The binder covers a largely hydrophobic stretch of β-strands, together with neighbouring loops, on a bacterial nitrogen regulatory protein of the P-II family. It is a 64-residue minibinder that meets this surface with two helices.

Target sequence: MSANSHELILCIVNTGFSETVMEAAKDAGARGGTIIGGRGTANKEAESFFHIAIQPEKEVVMILVDSKIKDAVLHALYQKAGLDTMGRGIAFSLPVDDVVGLTPWQKAVDKDGKTIKIPAVAKE

Starting binder sequence: SNFEKLTEKERMEALKILARLLFKYHAQYVEARNNGDEKSKRRAWRKLMIVVNKLMEIADILLQ

Modelled complex:
Amino acid sequence: MSANSHELILCIVNTGFSETVMEAAKDAGARGGTIIGGRGTANKEAESFFHIAIQPEKEVVMILVDSKIKDAVLHALYQKAGLDTMGRGIAFSLPVDDVVGLTPWQKAVDKDGKTIKIPAVAKE
Amino acid sequence: SNFEKLTEKERMEALKILARLLFKYHAQYVEARNNGDEKSKRRAWRKLMIVVNKLMEIADILLQ
């Protein structure tokens, strides 16, 4: 609890690049994230109320990562997802002091005997 | 916007503050959705989208 075990990586990218960002993050060890302002979210409510989704030039990707892999994930986003090219997007991280909604990783074995990563309940 | 008057360091600090709010309001949205509390869900979504819009404004300035 007093130590930051996770960091939030926030990416702001051109529309159409959020899935590429997500794939690069997952390849570097992130379990996933949330895309906001993109296709398939609650777009109609956002479009009518905030004007954000009417003409989205960018998407926001929120990726919660173990602090130990944060630098590797950021590196992958800049190099593999093209964020370092021609100002196509930015990514940054911050420590998460609040544990609301946080789930640390744990390892488990699937039915085929392979090790997989699953969320675990934080007890801090 | 007001973000154009900030230094680059101040814009990065604003991004971090907005990112913390985004994380908070998204958690509130998820909680309200899980509880079936439609009024709180819509309120949290509204706050979330305001933060998203501000994040995009700063990002546009930084990527010019």

All structures and binding outcomes here are computed predictions rather than measurements. Each variant is ranked against the parent sequence, the best design up to that point, and its mutations carry forward only if it ranks higher. Mutations always refer to the binder.

Is the L15→F, A19→Q variant worth pursuing for predicted binding?

Result: No, it is predicted to bind far worse. In the parent sequence, both helix 1 residues rest against target F92, and A19 also meets target L94. The variant cannot be placed reliably. Crowding by the larger side chains is plausible, though neither mutation is isolated.

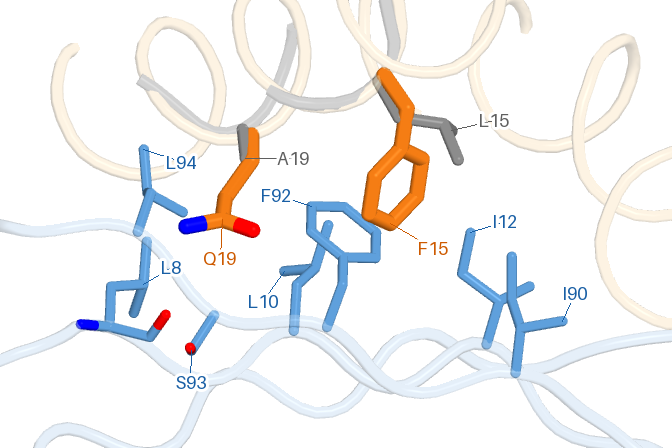
L15→F and A19→Q overlaid on the parent pose near target F92 and L94, with old side chains gray, new ones orange and target residues blue. These views use one predicted model apiece and draw its polar contacts as dashes; the text counts only contacts that most of the models share.

What would you expect N53→Q to do to the strength of binding, if anything?

Result: Strengthen it, according to the prediction, so Q53 enters the parent sequence. Neither amide makes a lasting target contact from this helix 2 position. The binder shifts and its M12 leaves target F92, which does not explain the gain.

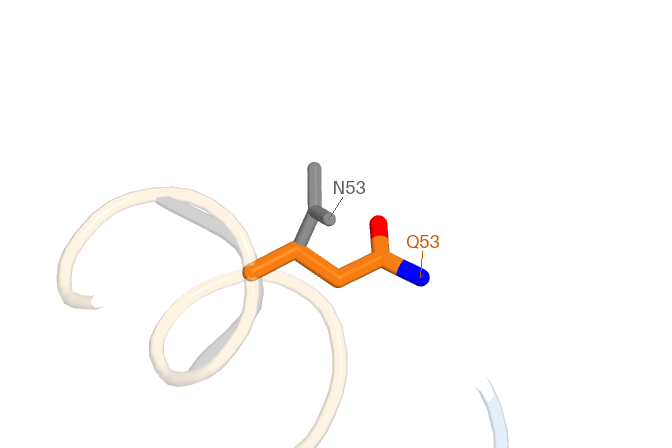
N53→Q, with the old binder overlaid on the new pose and no target residue near enough to show.

How does modelled binding shift, if at all, with A19→Y and L63→S?

Result: It shifts sharply downward. Binder A19 sits against target L10 and F92, and binder L63 against target G89 and I90; the variant has no dependable placement. Tyrosine may be too bulky, serine may give up hydrophobic contact, or both.

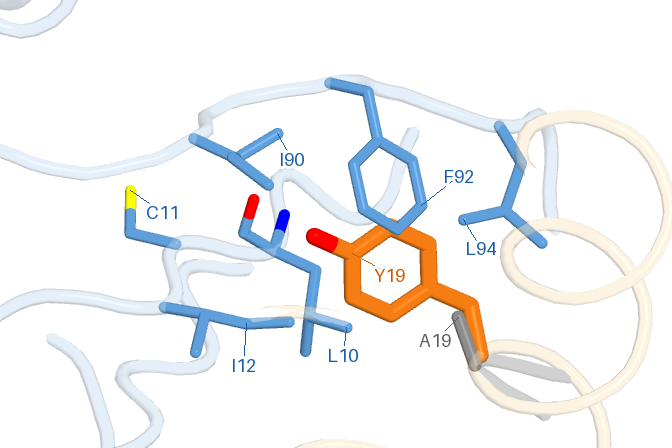
A19→Y overlaid on the parent pose beside target L10, F92 and L94.

What is the computed effect of F23→M with D60→N on binding?

Result: Very unfavourable: predicted binding suffers badly. Binder F23 lies among target L8, L64, V96 and L102, while binder D60 forms a salt bridge with target K58. With both the ring and the charge gone, no reliable complex emerges, and either loss could be responsible.

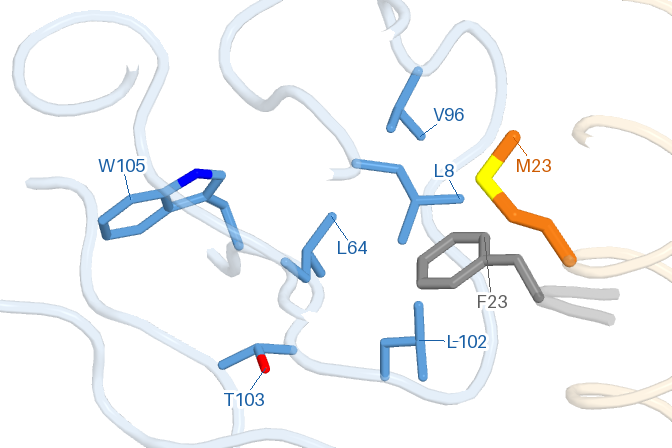
F23→M among target L8, L64, V96 and L102.

Would H26→L with M56→E strengthen the binder's modelled grip?

Result: No, the predicted grip is far weaker. Binder H26 contacts target M62, and binder M56 lies along target K58 and E59. The variant's placement is uncertain. Glutamate might pair with the lysine, but it also brings like charge near E59; its effect cannot be separated from losing the histidine.

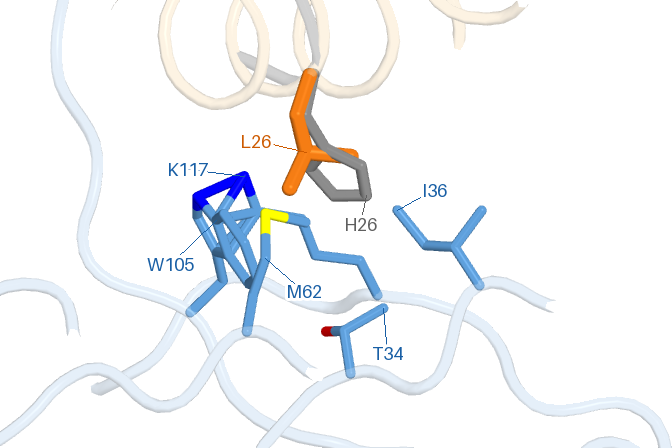
H26→L overlaid on the parent pose near target T34, I36 and M62.

Does R20→W compromise predicted binding?

Result: Yes, it is expected to do so severely. Binder R20 leans on target L94 and hydrogen-bonds to the backbone of target P95. With tryptophan, the binder finds no convincing position. The rigid ring probably cannot reproduce arginine's combination of a flexible stalk and a far-reaching polar tip.

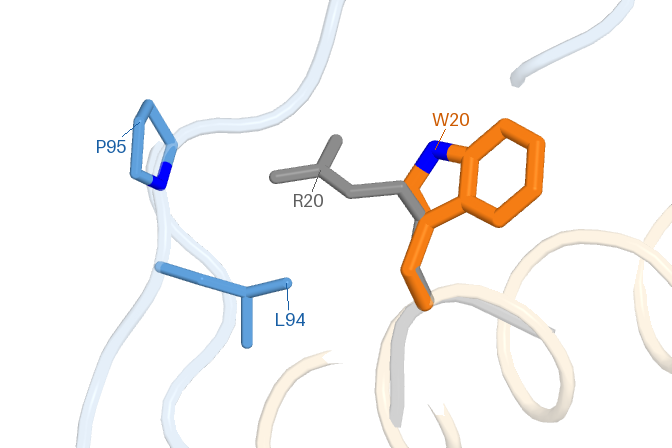
R20→W overlaid on the parent pose beside target L94 and P95.

Is the V30→A variant worth pursuing on computed binding?

Result: Not for binding, which is predicted to be about the same. Neither side chain at this helix 1 position holds a target contact, so trimming it plausibly costs little. Binder A19 picks up target L94 without evident benefit.

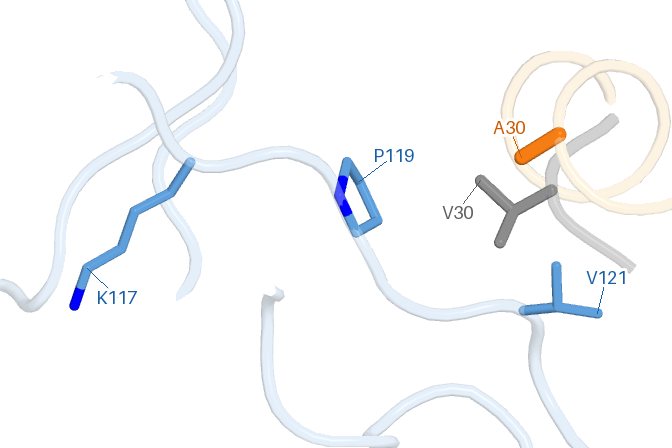
V30→A with target K117, P119 and V121.

What would you expect F23→L with A27→Y to do to binding?

Result: Probably nothing much; the prediction is about level. Binder L23 keeps target L8 but loses L64, V96 and L102. In a shifted pose, binder Y27 settles against target G101, which alanine only grazes, while binder A19 and L22 gain target L94 and L10 respectively. Gains may offset losses.

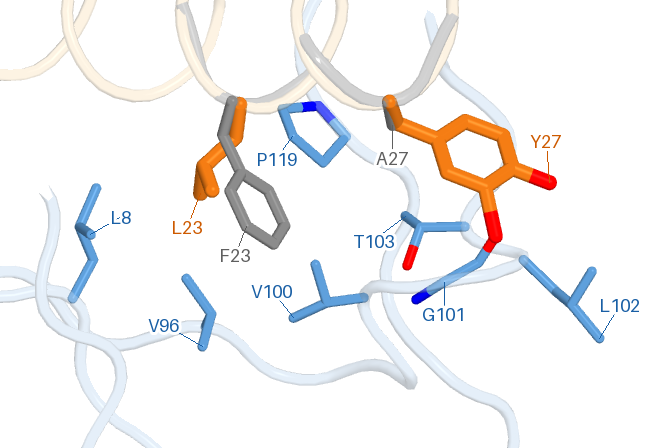
F23→L and A27→Y near target L8, V96 and G101, with the old binder overlaid on the new pose.

Which way, if any, does predicted binding move with E31→I and M56→I?

Result: It moves upward, and both mutations join Q53 in the parent sequence. Position 31 has no stable target contact before or after. Binder I56 keeps target K58 and drops E59; elsewhere, binder A19, L22 and F23 gain target L94, L10 and P104 respectively. The compact, branched I56 may seat the helices better, but the credit belongs to the pair.

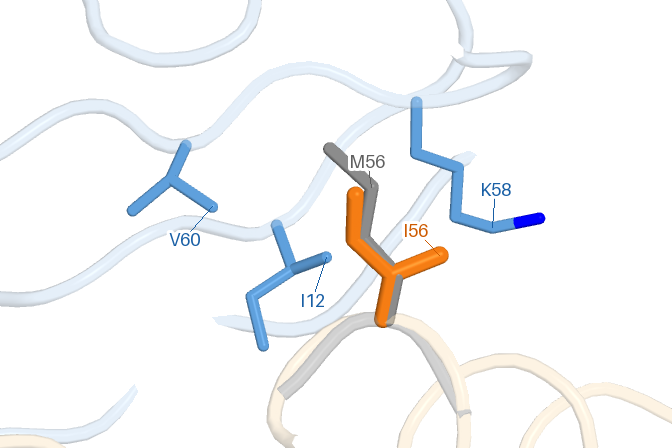
M56→I near target I12, K58 and V60, with the old binder overlaid on the new pose.

How would you characterise the modelled effect of R33→E with M49→E?

Result: Neutral: predicted binding is essentially unaltered. Position 33 makes no sustained contact either way. Binder M49 skims target I36 and F50, whereas E49 lies against target F49. As the pose moves, binder L55 gains target V60, while binder L22 and A59 lose target L10 and I90, apparently an even trade.

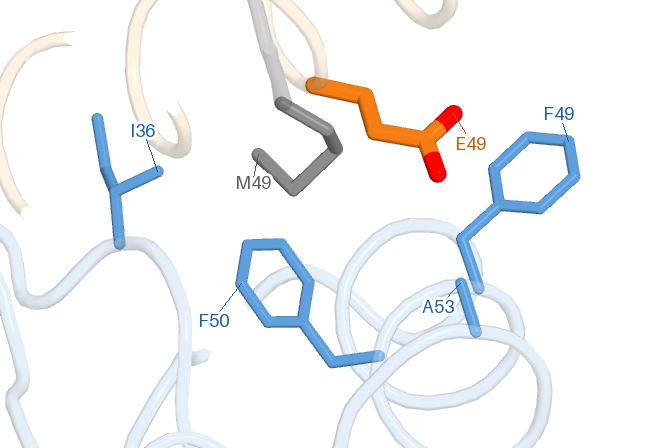
Binder M49→E beside target I36, F49 and F50.

Would R20→I with F23→T tighten the predicted grip on the target?

Result: No, the modelled grip weakens greatly. The binder shifts, and position 20 exchanges target L94 and the P95 hydrogen bond for contact with target I118. Binder F23 engages target L8, V96, L102 and P104, whereas the small, polar T23 only brushes L8, M62 and I118. Either loss could outweigh binder K16's new contact with target L94.

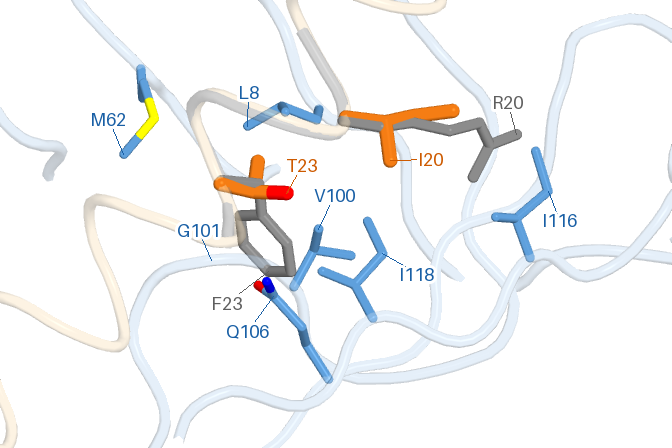
R20→I and F23→T near target L8, M62 and I118, with the old binder overlaid on the new pose.

Is computed binding compromised by L22→K with K41→E?

Result: Yes, predicted binding is heavily compromised. Binder L22 nestles among target L10, I36 and M62, and binder K41 forms a salt bridge with target E45. No trustworthy pose remains. A charge in the oily patch and repulsion from E45 are both plausible causes.

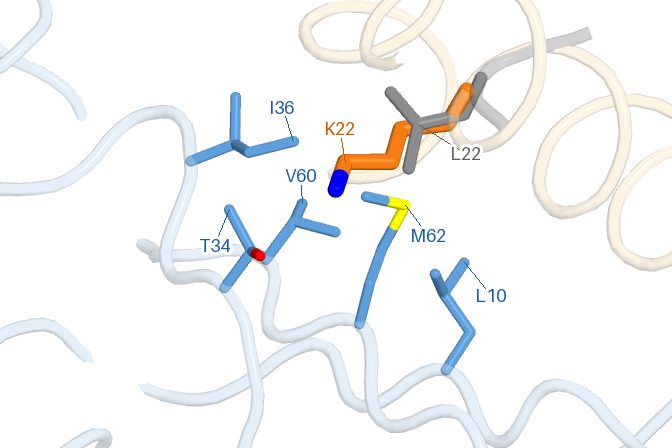
L22→K overlaid on the parent pose among target L10, I36 and M62.

Does predicted binding make the K16→R, L63→F variant worth pursuing?

Result: No, it is expected to bind far worse. Binder K16 rests on target F92, but R16 only grazes F92 and L94. Binder F63 retains target I90 while losing G87 and G89. The pose shifts and binder R20 loses its hydrogen bond to target P95, so the cost may extend beyond the mutated sites.

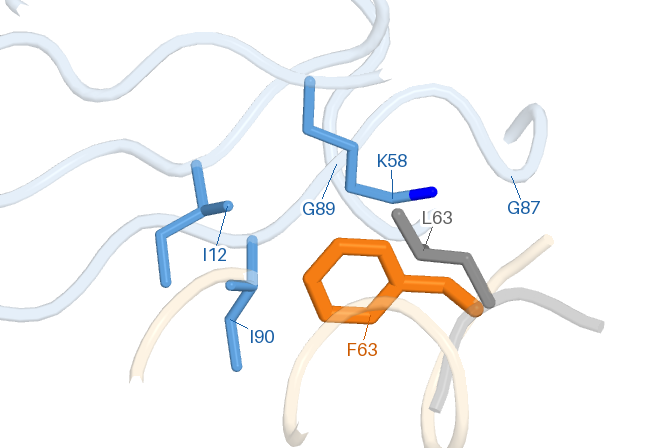
L63→F beside target G87, G89 and I90.

What, if anything, would you expect F23→W to do to binding strength?

Result: Probably nothing; computed binding is about the same. In an adjusted pose, binder W23 keeps target L8 and V96 and trades L102 and P104 for L64. This hydrophobic patch appears able to accommodate a larger ring without rewarding it, and F23 stays.

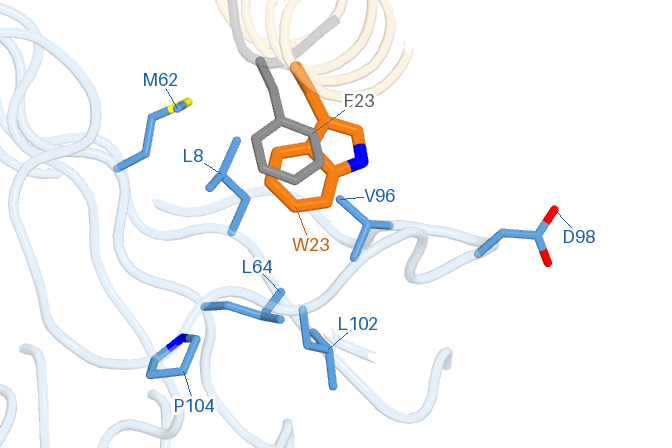
F23→W among target L8, L64, V96, L102 and P104.

How does computed binding shift, if at all, with A59→D?

Result: It drops steeply. Binder A59, on helix 2, tucks its methyl group against target I12 and I90. The aspartate variant cannot be positioned with confidence, probably because burying a carboxylate between two isoleucines strips away its water without adequate compensation.

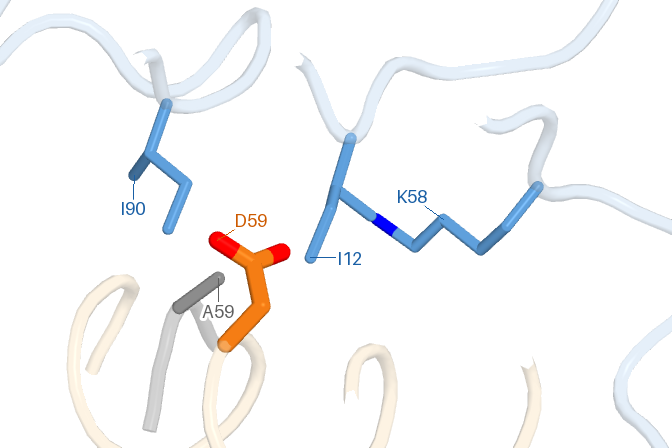
A59→D near target I12, K58 and I90.

How would you describe the predicted effect of L15→W on binding?

Result: Strongly unfavourable: modelled binding suffers. Binder L15 contacts target F92, and tryptophan leaves no reliable bound arrangement. This single mutation, consistent with the earlier pair containing L15→F, suggests too little room for an aromatic ring.

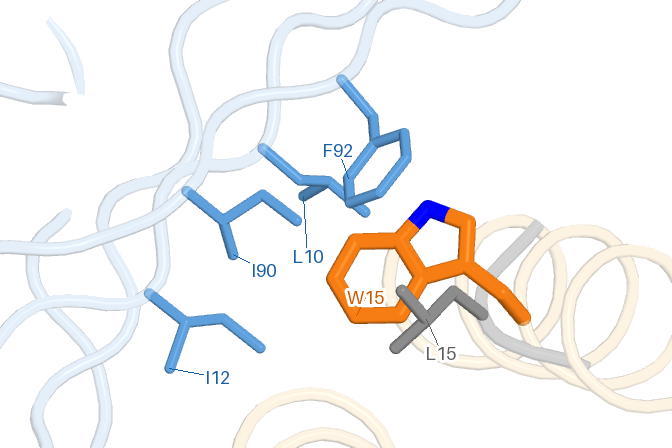
L15→W near target L10, I12, I90 and F92.

Would L63→V strengthen the binder's computed hold?

Result: No, the predicted hold is far weaker. Binder V63 still meets target G87 and G89, but loses leucine's contact with target I90, and the pose shifts. Reach and shape seem to matter: valine is shorter, while phenylalanine, tried in a pair, reaches I90 but misses the glycines.

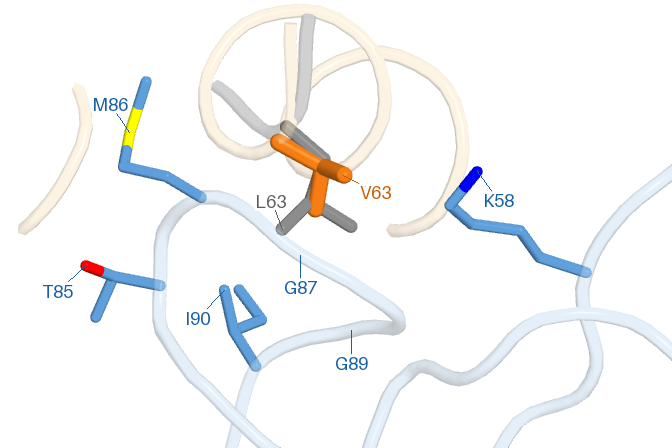
L63→V beside target G87, G89 and I90.

Does L48→V compromise modelled binding?

Result: It doesn't; it is predicted to strengthen it, and V48 enters the parent sequence. On helix 2, L48 only brushes target I36, whereas valine sits against it. The binder shifts, its F23, W45 and I56 gaining target L64, I36 and V60 respectively, while its L22, A59 and L63 lose target L10, I90 and G87. The shorter side chain may let the helix settle closer to the strand.

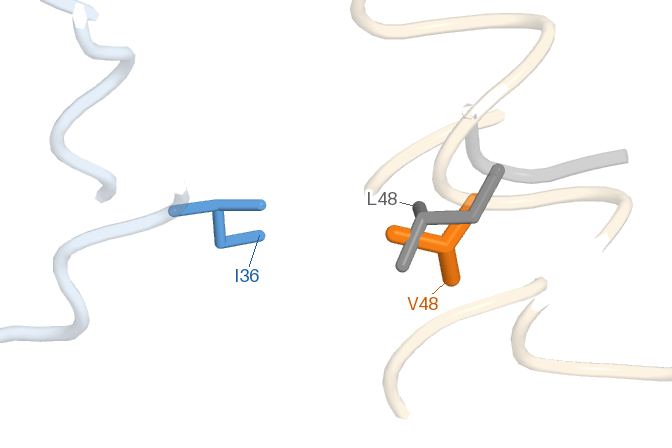
L48→V beside target I36.

Is the A19→D, K24→L variant worth pursuing for modelled binding?

Result: No, it is predicted to bind far worse. Binder A19 fits against target L10 and F92, while binder K24 has no regular target partner. The variant yields no credible placement. Charge at the hydrophobic position 19 is the likelier cause, although it is not tested alone.

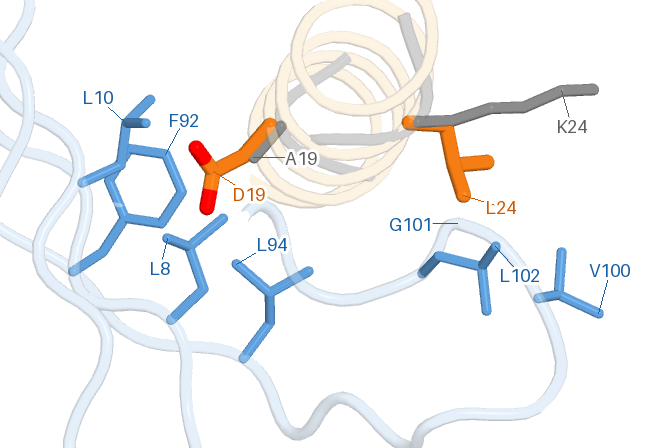
A19→D and K24→L overlaid on the parent pose near target L10, F92, L94 and G101.

The best design of the series carries E31→I, L48→V, N53→Q and M56→I. It ranks far above the start in predicted binding, and its interface is modelled with confidence.

Final binder sequence: SNFEKLTEKERMEALKILARLLFKYHAQYVIARNNGDEKSKRRAWRKVMIVVQKLIEIADILLQ

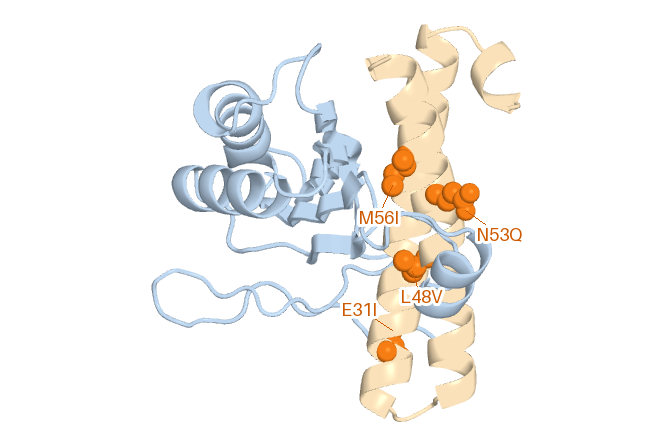
The whole final complex, with the target pale blue, the binder pale orange and side chains that differ from the start as orange spheres.

The predictions favour a closely fitted hydrophobic face supported by a few polar contacts. On binder helix 1, this means leucine at 15 and alanine at 19 against target F92, with K16 alongside, and L22 and H26 against target M62. Binder position 23 suits a sizeable hydrophobe beside target L8: phenylalanine and tryptophan both serve, as does leucine when accompanied by Y27. Arginine is favoured at 20, where it reaches the backbone of target P95.

On helix 2, the predictions favour valine at 48, which joins binder W45 and V52 around target I36. Binder L55 and the small A59 cover target I12, and leucine at 63 spans target G89 and I90. Binder I56 and the D60 salt bridge both engage target K58, although neither position is tested alone. Glutamine is preferred to asparagine at 53, for reasons the contacts leave open.

The clearest things to avoid are tryptophan at 15 or 20, aspartate at 59 and valine at 63. Paired mutations also caution, less conclusively, against bulk or charge at 19, charge at 22 or 56, and a small polar residue at 23. On this surface, the predictions appear to reward side chains that fit their sites more than side chains that are simply larger.